# Recognizing an aromatic and polar surface: a nanobody against a DUF3011 protein

A surface that mixes aromatic rings with amides and charges poses a double problem. A binder has to cover the rings closely, yet offer new partners to the polar groups that it strips of water. This site on a DUF3011 domain-containing protein from Xanthomonadales was such a surface, formed from strands and their neighbouring loops.

Target sequence: MRCGVPEYWRGVRLVQQTSHAACVEGRSWGFDRAGIWVDKGCGGVFAAAGGWQPGPDWNRDFVVSCGSPQYRYYFCQVDVGARGRVLLQRQNSDSACVEGRTWGWNRAGIWVDKGCGAQFLVTRRW

Starting nanobody (VHH): QVQLVETGGGLVQPGGSLKLSCAASGSISSFVFMGWYRQAPGKQRELVATMIDDRAGISEDSVKGRFTISRDNAKNTVYLQMNSLKPEDTAVYYCNAAPRYSTGEEYWGQGTQVTVSS

This is the structural model for those sequences.
């Protein structure tokens, strides 16, 4: 049996068990994108435990080329997400690409400096 | 460290306008990136408009031509002028910033609610 919940719920907690049968998370009740499920005679009062997270379609890997033209600082904007990462995949420039010194990243993109140019793997995660 | 505070949200009729402000507790010249994101209930937080240094960057397609990002370095503030507002623009709007030589760090405001309805 499943109950729908507002999409902005990030998690669910059992506030009060109302059934005689035990309510055990993962065994007789749970929460997923389709809502709250109960089984094996579990019944209870459920409430939101957190916020909403984006769906898996938003999470993807892709490559971004970013270079430091004329040896100057440049920022290549890309949405990396809150839990994403950026990895140096292939250096293309003669000048060294050294994380923290000639390149780095944040959720909003990749910076390069001092002639660094490379392909970067973005593992975008919300 | 740096605090970002959004103001200017509110309730507005379709077709109306609002101007959001994001005030930083420190100099915004130390950031390479400042931008606006929004999140409607049950939706992904999505990029709205960005500023790279003092130039406008990427805008989300549905807001192009309607929203304009700008900055005032003397006031350490970034703005989002929102025109021709639609009900689909209803969301919490967040300011985001990242330092020039970041290694994963970023700053967020607490958000300001924008509601577009009759």
């Amino acid at each position: 049996m499943r109950c729908g919940v507002p999409e902005y719920w990030r998690g669910v907690r059992l506030v009060q068990q109302t059934s005689h049968a035990a309510c055990v998370e993962g065994r007789s009740w749970g929460f997923d994108r389709a809502g709250i499920w109960v089984d094996k005679g579990c019944g209870g009062v459920f409430a939101a435990a957190g916020g909403w997270q984006p769906g898996p379609d938003w999470n993807r890997d892709f490559v971004v080329s970013c270079g430091s033209p004329q040896y100057r600082y440049y920022f290549c904007q890309v949405d990396v997400g809150a839990r994403g990462r950026v990895l140096l995949q292939r250096q293309n420039s003669d000048s060294a690409c050294v994380e923290g010194r000639t390149w780095g990243w944040n959720r909003a993109g990749i910076w390069v400096d001092k002639g660094c140019g490379a392909q970067f793997l973005v593992t975008r995660r919300w | 460290q740096v605090q970002l505070v959004e103001t200017g949200g509110g309730l507005v009729q379709p077709g109306g306008s609002l101007k959001l402000s994001c005030a930083a507790s420190g100099s915004i010249s130390s950031f390479v990136f400042m931008g606006w994101y929004r999140q409607a209930p049950g939706k992904q937080r999505e990029l709205v408009a960005t500023m790279i240094d003092d130039r406008a960057g990427i805008s989300e397609d549905s807001v192009k031509g309607r929203f304009t990002i700008s900055r005032d370095n003397a006031k350490n503030t970034v703005y989002l002028q929102m025109n021709s507002l639609k009900p689909e623009d209803t969301a919490v709007y967040y300011c985001n910033a990242a330092p020039r030589y970041s290694t994963g760090e970023e700053y967020w405001g607490q958000g300001t609610q924008v509601t577009v309805s009759s």

All structures and binding outcomes described here were computed, and none was measured. Residues are numbered sequentially along each chain, not by an antibody scheme, and belong to the binder unless assigned to the target.

In the starting model, the binder's CDR1 loop lay against target Y73, F75 and A108, and CDR2 against target F75 and Q77. CDR3 reached target Y73, W105, N106, R107, W111 and D113. Each design was made from and compared with the best so far, called the reference.

## Design 1: G57S, R100E and Y101L

G57 had no lasting contact. R100 lay against target Y73 and hydrogen-bonded to it through its backbone, while Y101 touched target Y73 and W111 and hydrogen-bonded to target D113. The design ranked worse than the starting reference and could not be placed reliably. Leucine's lack of a ring and a side-chain donor may have mattered, as may the charge reversal beside it.

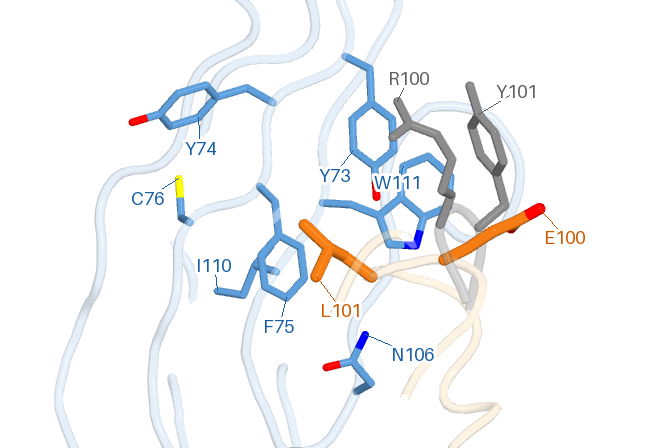
Y101L and R100E on the earlier pose, with old side chains gray, new ones orange and target residues, including Y73, F75 and W111, blue. Dashes in these pictures mark polar contacts in a single prediction; the text counts only contacts that most of the models share.

## Design 2: G57S and S102D

The same replacement of G57 accompanied one at S102, a serine hydrogen-bonded to target N106, W111 and the backbone of target W105. The pair underperformed in silico, leaving the binding mode uncertain. Aspartate probably brought too much bulk or charge into a closely fitted spot.

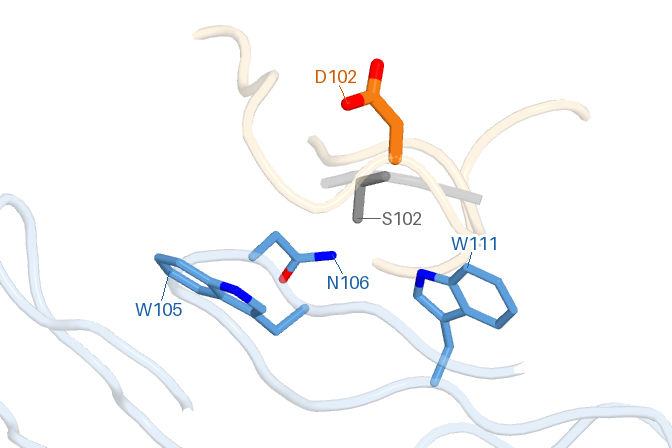
S102D on the earlier pose, beside target W105, N106 and W111.

## Design 3: T103Y and G104F

Aromatic residues replaced T103, which grazed target G100 and W105, and G104, which shared a backbone hydrogen bond with target W105. A predicted loss followed. No dependable complex emerged, but large rings may have kept this stretch of CDR3 from approaching the target strand.

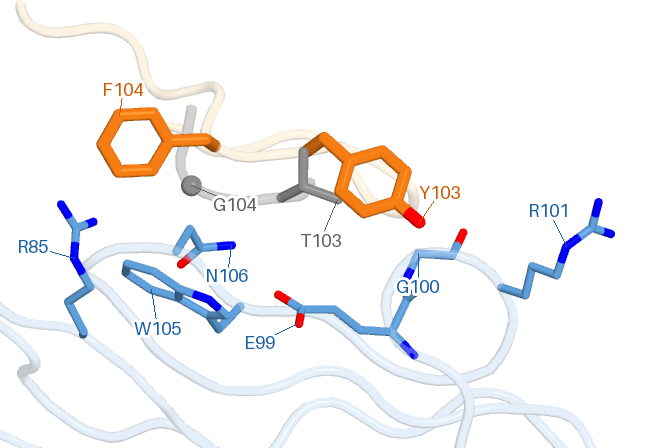
T103Y and G104F on the earlier pose, near target G100, W105 and N106.

## Design 4: V32A, P99I and S102T

V32 rested on target Y73 and F75, P99 brushed target N106, and S102 bonded to target W105, N106 and W111. This design ranked worse, with an uncertain pose. Threonine kept a hydroxyl, but its extra methyl, the smaller residue at 32 or the loss of proline's rigidity could each have been responsible.

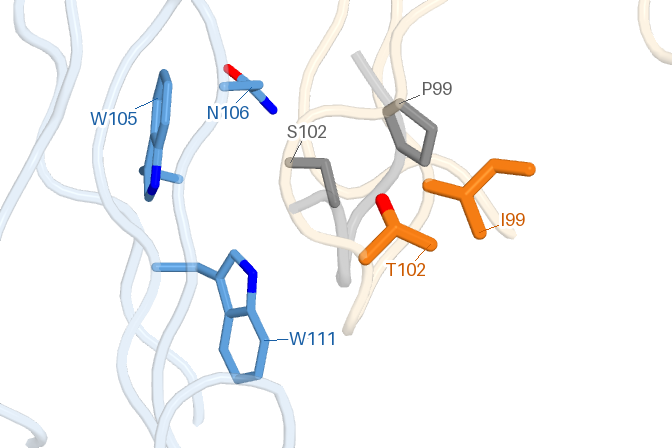
S102T and P99I with target W105, N106 and W111.

## Design 5: V32R and S102L

Arginine replaced the valine on target Y73 and F75, and leucine the serine beside target W105. The result was a predicted loss, and no new contacts could be assigned. Both side chains may have been too large for the spaces they inherited.

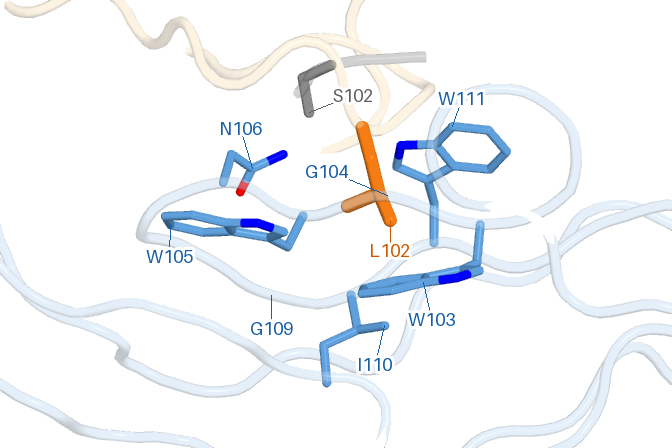
S102L on the earlier pose, among target residues including W105, N106 and W111.

## Design 6: G57A, R100V and G104R

G57 had no steady partner, whereas R100 met target Y73 and G104 bonded to the backbone of target W105. The design underperformed in silico and found no convincing placement. Glycine allows close approaches and unusual backbone angles, so losing it at 104 was one plausible cause.

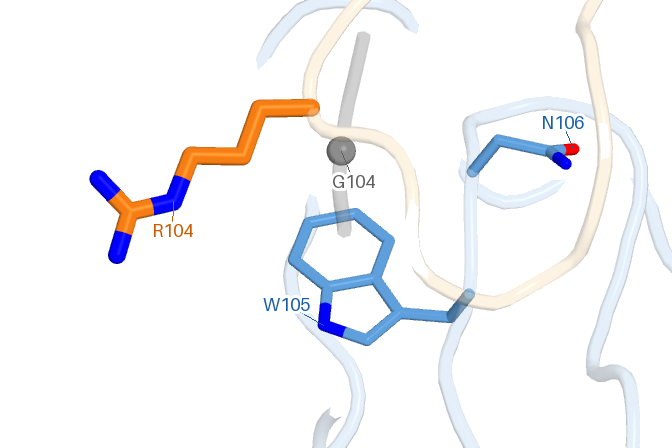
G104R on the earlier pose, next to target W105 and N106.

## Design 7: T50E and Y101M

T50 only skimmed target Q77, while Y101 engaged target Y73, W111 and D113. The pair ranked worse, and its geometry remained unresolved. Methionine could not reproduce tyrosine's hydrogen bond, and glutamate may have added a poorly compensated charge.

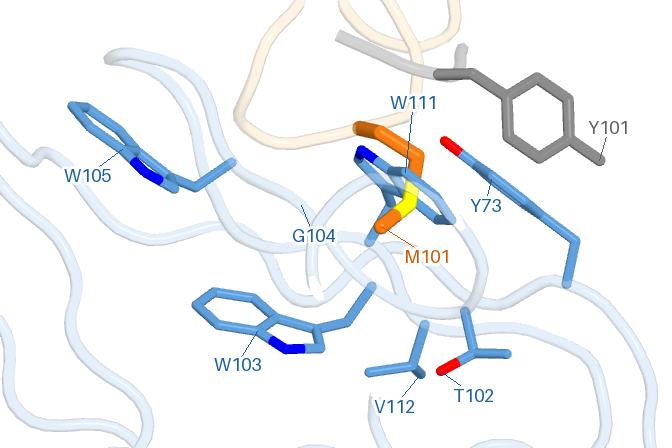
Y101M on the earlier pose, with target residues including Y73, W105 and W111.

## Design 8: F33L and S102Y

These replacements removed the ring that F33 laid on target F75 and A108, and added one where S102 bonded to target W105, N106 and W111. A loss was predicted, so the starting sequence remained the reference. Without a trustworthy pose, crowding at 102 and poorer packing at 33 could only be suspected.

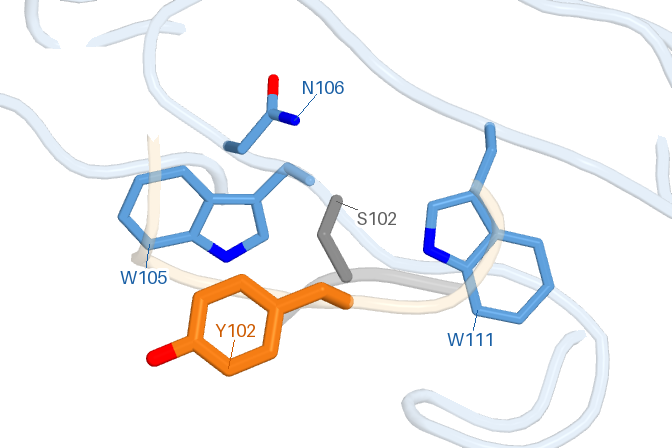
S102Y beside target W105, N106 and W111.

## Design 9: V32I and I58P

V32 sat against target Y73 and F75, and I58 against target Q77. The design outperformed the start in silico and became the reference. In a shifted pose, I32 met the same rings, while P58 made only glancing contact with target Q77. Isoleucine's extra carbon may have covered the aromatic patch more fully, although an effect of proline on the shape of CDR2 could not be separated from it.

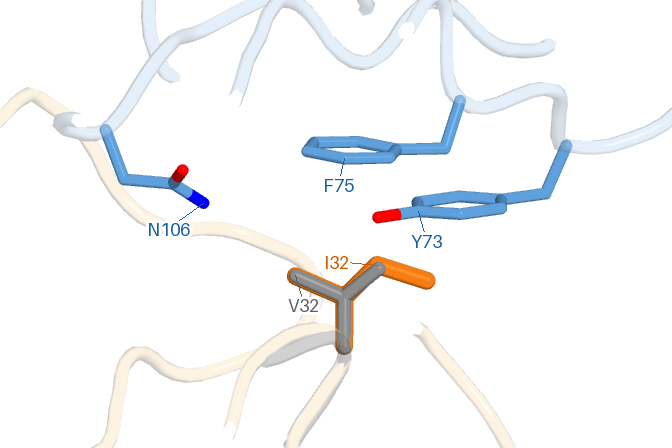
V32I with target Y73, F75 and N106, the old binder overlaid on the new pose.

## Design 10: F33V, S102N and G104P

F33 now lay against target R107 and A108. S102 and G104 still paired with the backbone of target W105. The design ranked far worse and had no reliable pose. Proline lacks a backbone NH and restricts the chain, so it probably suited this segment poorly, though the other replacements could also have disturbed the fit.

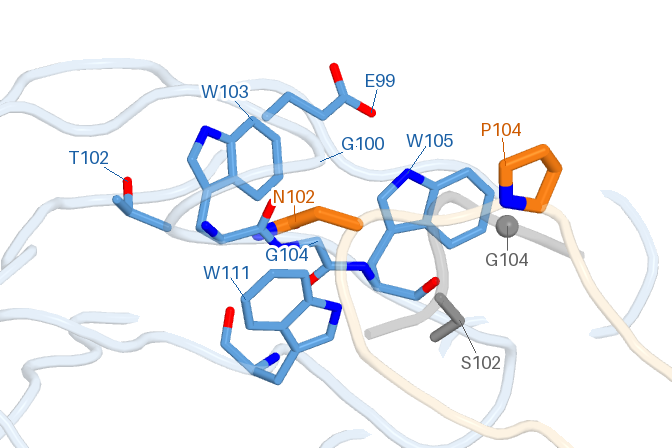
S102N and G104P on the earlier pose, near target G100, W105 and W111.

## Design 11: P58Q and A98I

P58 scarcely reached target Q77, and A98 rested on target N106. Replacing them brought a predicted gain, and both replacements were carried forward.

The pose moved again. I98 stayed on target N106, while Q58 lay against target Q77 and bonded to it through its own backbone. T50 also gained a hydrogen bond to that glutamine. Meanwhile S102 lost its bonds to target W105 and its side-chain bond to target N106. Better polar pairing around CDR2, or fuller packing at 98, apparently outweighed those losses.

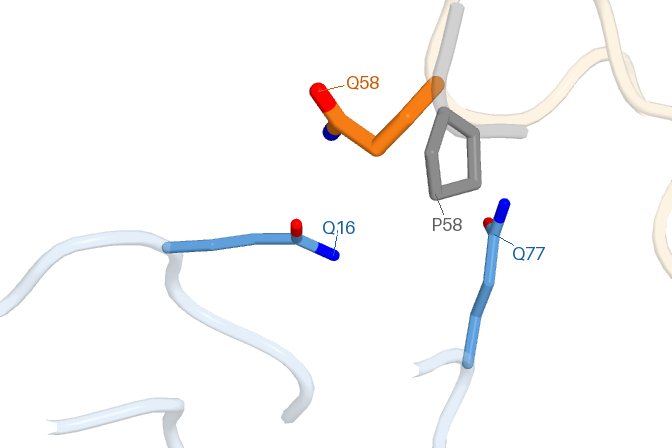
P58Q with target Q16 and Q77, the old binder overlaid on the new pose.

## Design 12: I52V, D54G and Y101H

I52 contacted target F75 and Q77, D54 had no regular partner, and Y101 lay against target Y73, W111 and D113, bonding to the aspartate. The design ranked far better and became the reference.

V52 kept the same neighbours, and G54 stayed free of steady contact. H101 preserved both the aromatic packing and the bond to target D113. Histidine may have served these roles with a better fit, being a shorter ring that can still donate a hydrogen bond. Such similar contacts did not explain the size of the gain, however, and no single replacement could be credited.

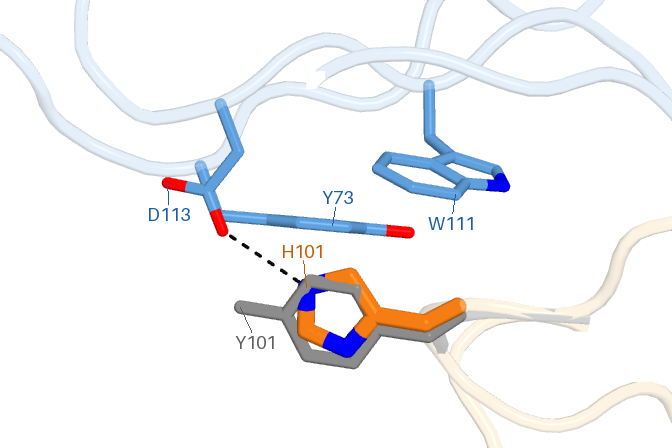
Y101H with target Y73, W111 and D113.

## Design 13: H101F and S102F

H101 linked target Y73, W111 and D113, and the backbone of S102 bonded to target N106 and W111. Phenylalanine at both positions produced a large predicted loss, with no credible pose. The missing donor at 101 and the bulk at 102 were both likely liabilities. Since serine's side-chain bonds had already proved dispensable, its value may have lain in its small size.

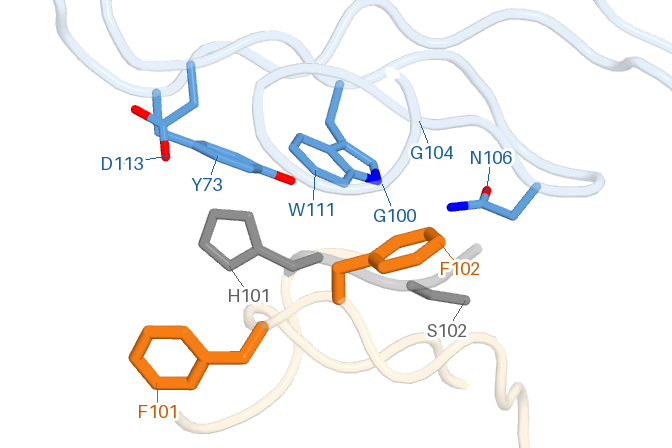
H101F and S102F on the earlier pose, near target Y73, N106, W111 and D113.

## Design 14: G57N, Q58S and H101F

G57 grazed target Q77. Q58 touched target Q16 and exchanged hydrogen bonds with target Q77, and H101 bonded to target D113. The design underperformed in silico by a wide margin.

In the altered pose, N57 remained marginal and S58 had no stable contact. F101 still met target Y73 and W111 but could not bond to the aspartate. The bonds from T50 to target Q77 and from S102 to target N106 also disappeared. Ring packing was seemingly not enough once these polar contacts were gone.

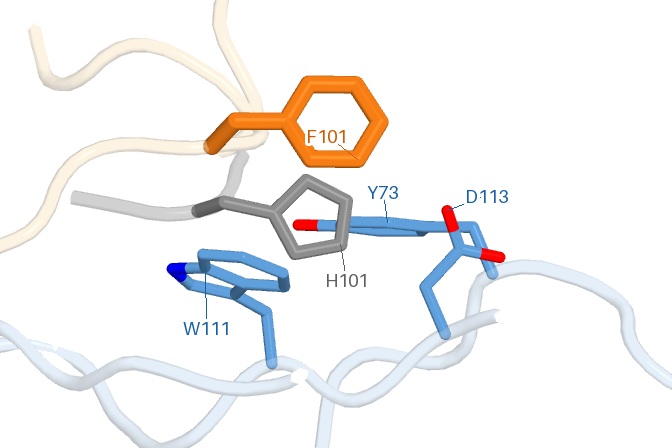
H101F with target Y73, W111 and D113, the old binder overlaid on the new pose.

## Design 15: A56P and Q58I

A56 had no persistent contact, whereas Q58 engaged target Q16 and Q77. The ranking was essentially unchanged, and the reference was kept. I58 retained the packing and its backbone bond to target Q77, but glutamine's side-chain bond was lost, as was a bond from framework Y37 to target R107. Unless proline compensated, packing and backbone position seemed to matter more at 58 than the amide did.

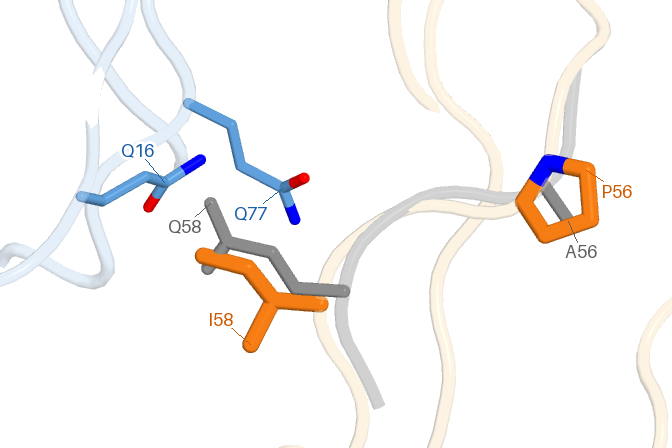
Q58I and A56P with target Q16 and Q77.

## Design 16: H101I and G104Q

H101 lay on target Y73 and W111 while bonding to target D113, and G104 by now only brushed target W105 and N106. The predicted loss was large, and the complex was poorly defined. Isoleucine offered neither ring nor side-chain donor, and glutamine may have disfavoured a loop shape that glycine allowed.

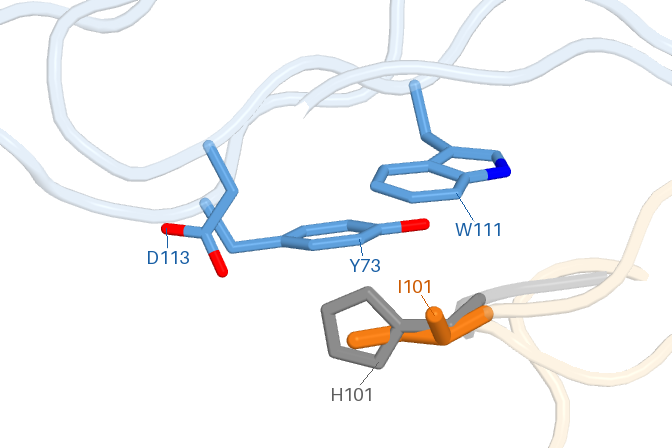
H101I beside target Y73, W111 and D113.

## Design 17: I32A, N96V and G104V

I32 covered target Y73 and F75. N96 lightly touched target R107, as G104 did target W105 and N106. This combination ranked far worse.

A32 still reached both rings, but neither valine made steady contact. The pose shifted, removing the bonds from Y37 to target R107 and from the R100 backbone to target Y73. Thinner packing at 32 or a distorted CDR3 could have accounted for the loss.

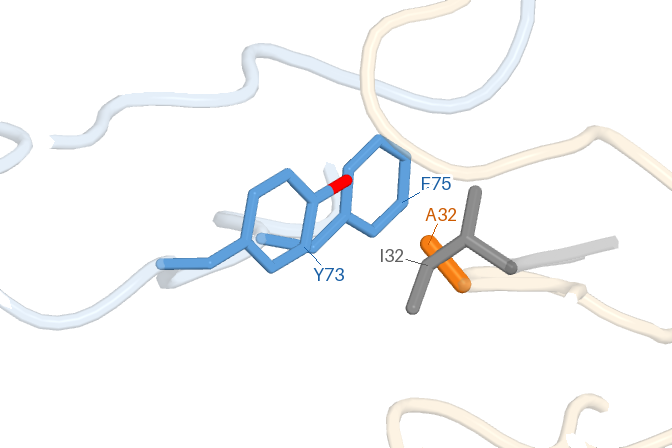
I32A against target Y73 and F75.

## Design 18: I32R and G57D

Charged residues replaced I32, on target Y73 and F75, and G57, at the fringe of target Q77. The design heavily underperformed in silico, and its placement was uncertain. As in design 5, arginine may have been too long and polar for the aromatic patch, though the aspartate could have contributed.

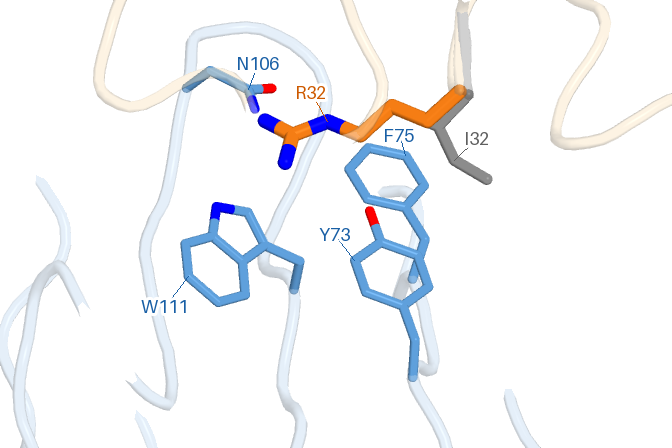
I32R on the earlier pose, with target Y73, F75, N106 and W111.

## The final design

Design 12 was the best overall and ranked far better than the start. It carried V32I, I52V, D54G, I58Q, A98I and Y101H.

Final sequence: QVQLVETGGGLVQPGGSLKLSCAASGSISSFIFMGWYRQAPGKQRELVATMVDGRAGQSEDSVKGRFTISRDNAKNTVYLQMNSLKPEDTAVYYCNAIPRHSTGEEYWGQGTQVTVSS

Its interface was predicted with confidence and extended into the framework, where Q44 met target W126 and L47 met target D79. Framework Y37 and W108 lay against target R107, which formed a salt bridge with the binder's E106.

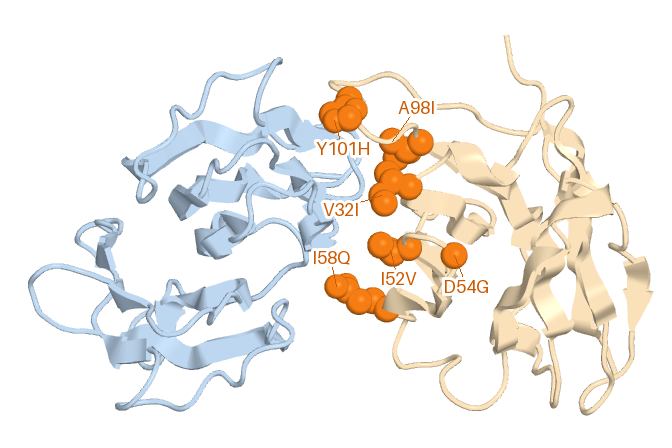
The whole final complex, with the target pale blue, the binder pale orange and side chains that differ from the start as orange spheres.

## What the target wanted from a binder

The predictions favored hydrophobic cover for target Y73 and F75, supplied by isoleucine at 32, phenylalanine at 33 and valine at 52. At 101 they favored a ring that could lie against target Y73 and W111 while hydrogen-bonding to target D113, with histidine in the best design. Target Q77 was best served by T50 and by a residue at 58 large enough to pack against it, either glutamine or isoleucine. Target R107 had acidic and aromatic partners, which were never varied.

The predictions disfavored larger residues at S102 and G104, since every design that replaced either ranked lower. They also argued against alanine or arginine at 32, and against side chains at 101 that could not donate a hydrogen bond. Because replacements always came in groups, these preferences were inferred from recurring patterns and not from isolated tests.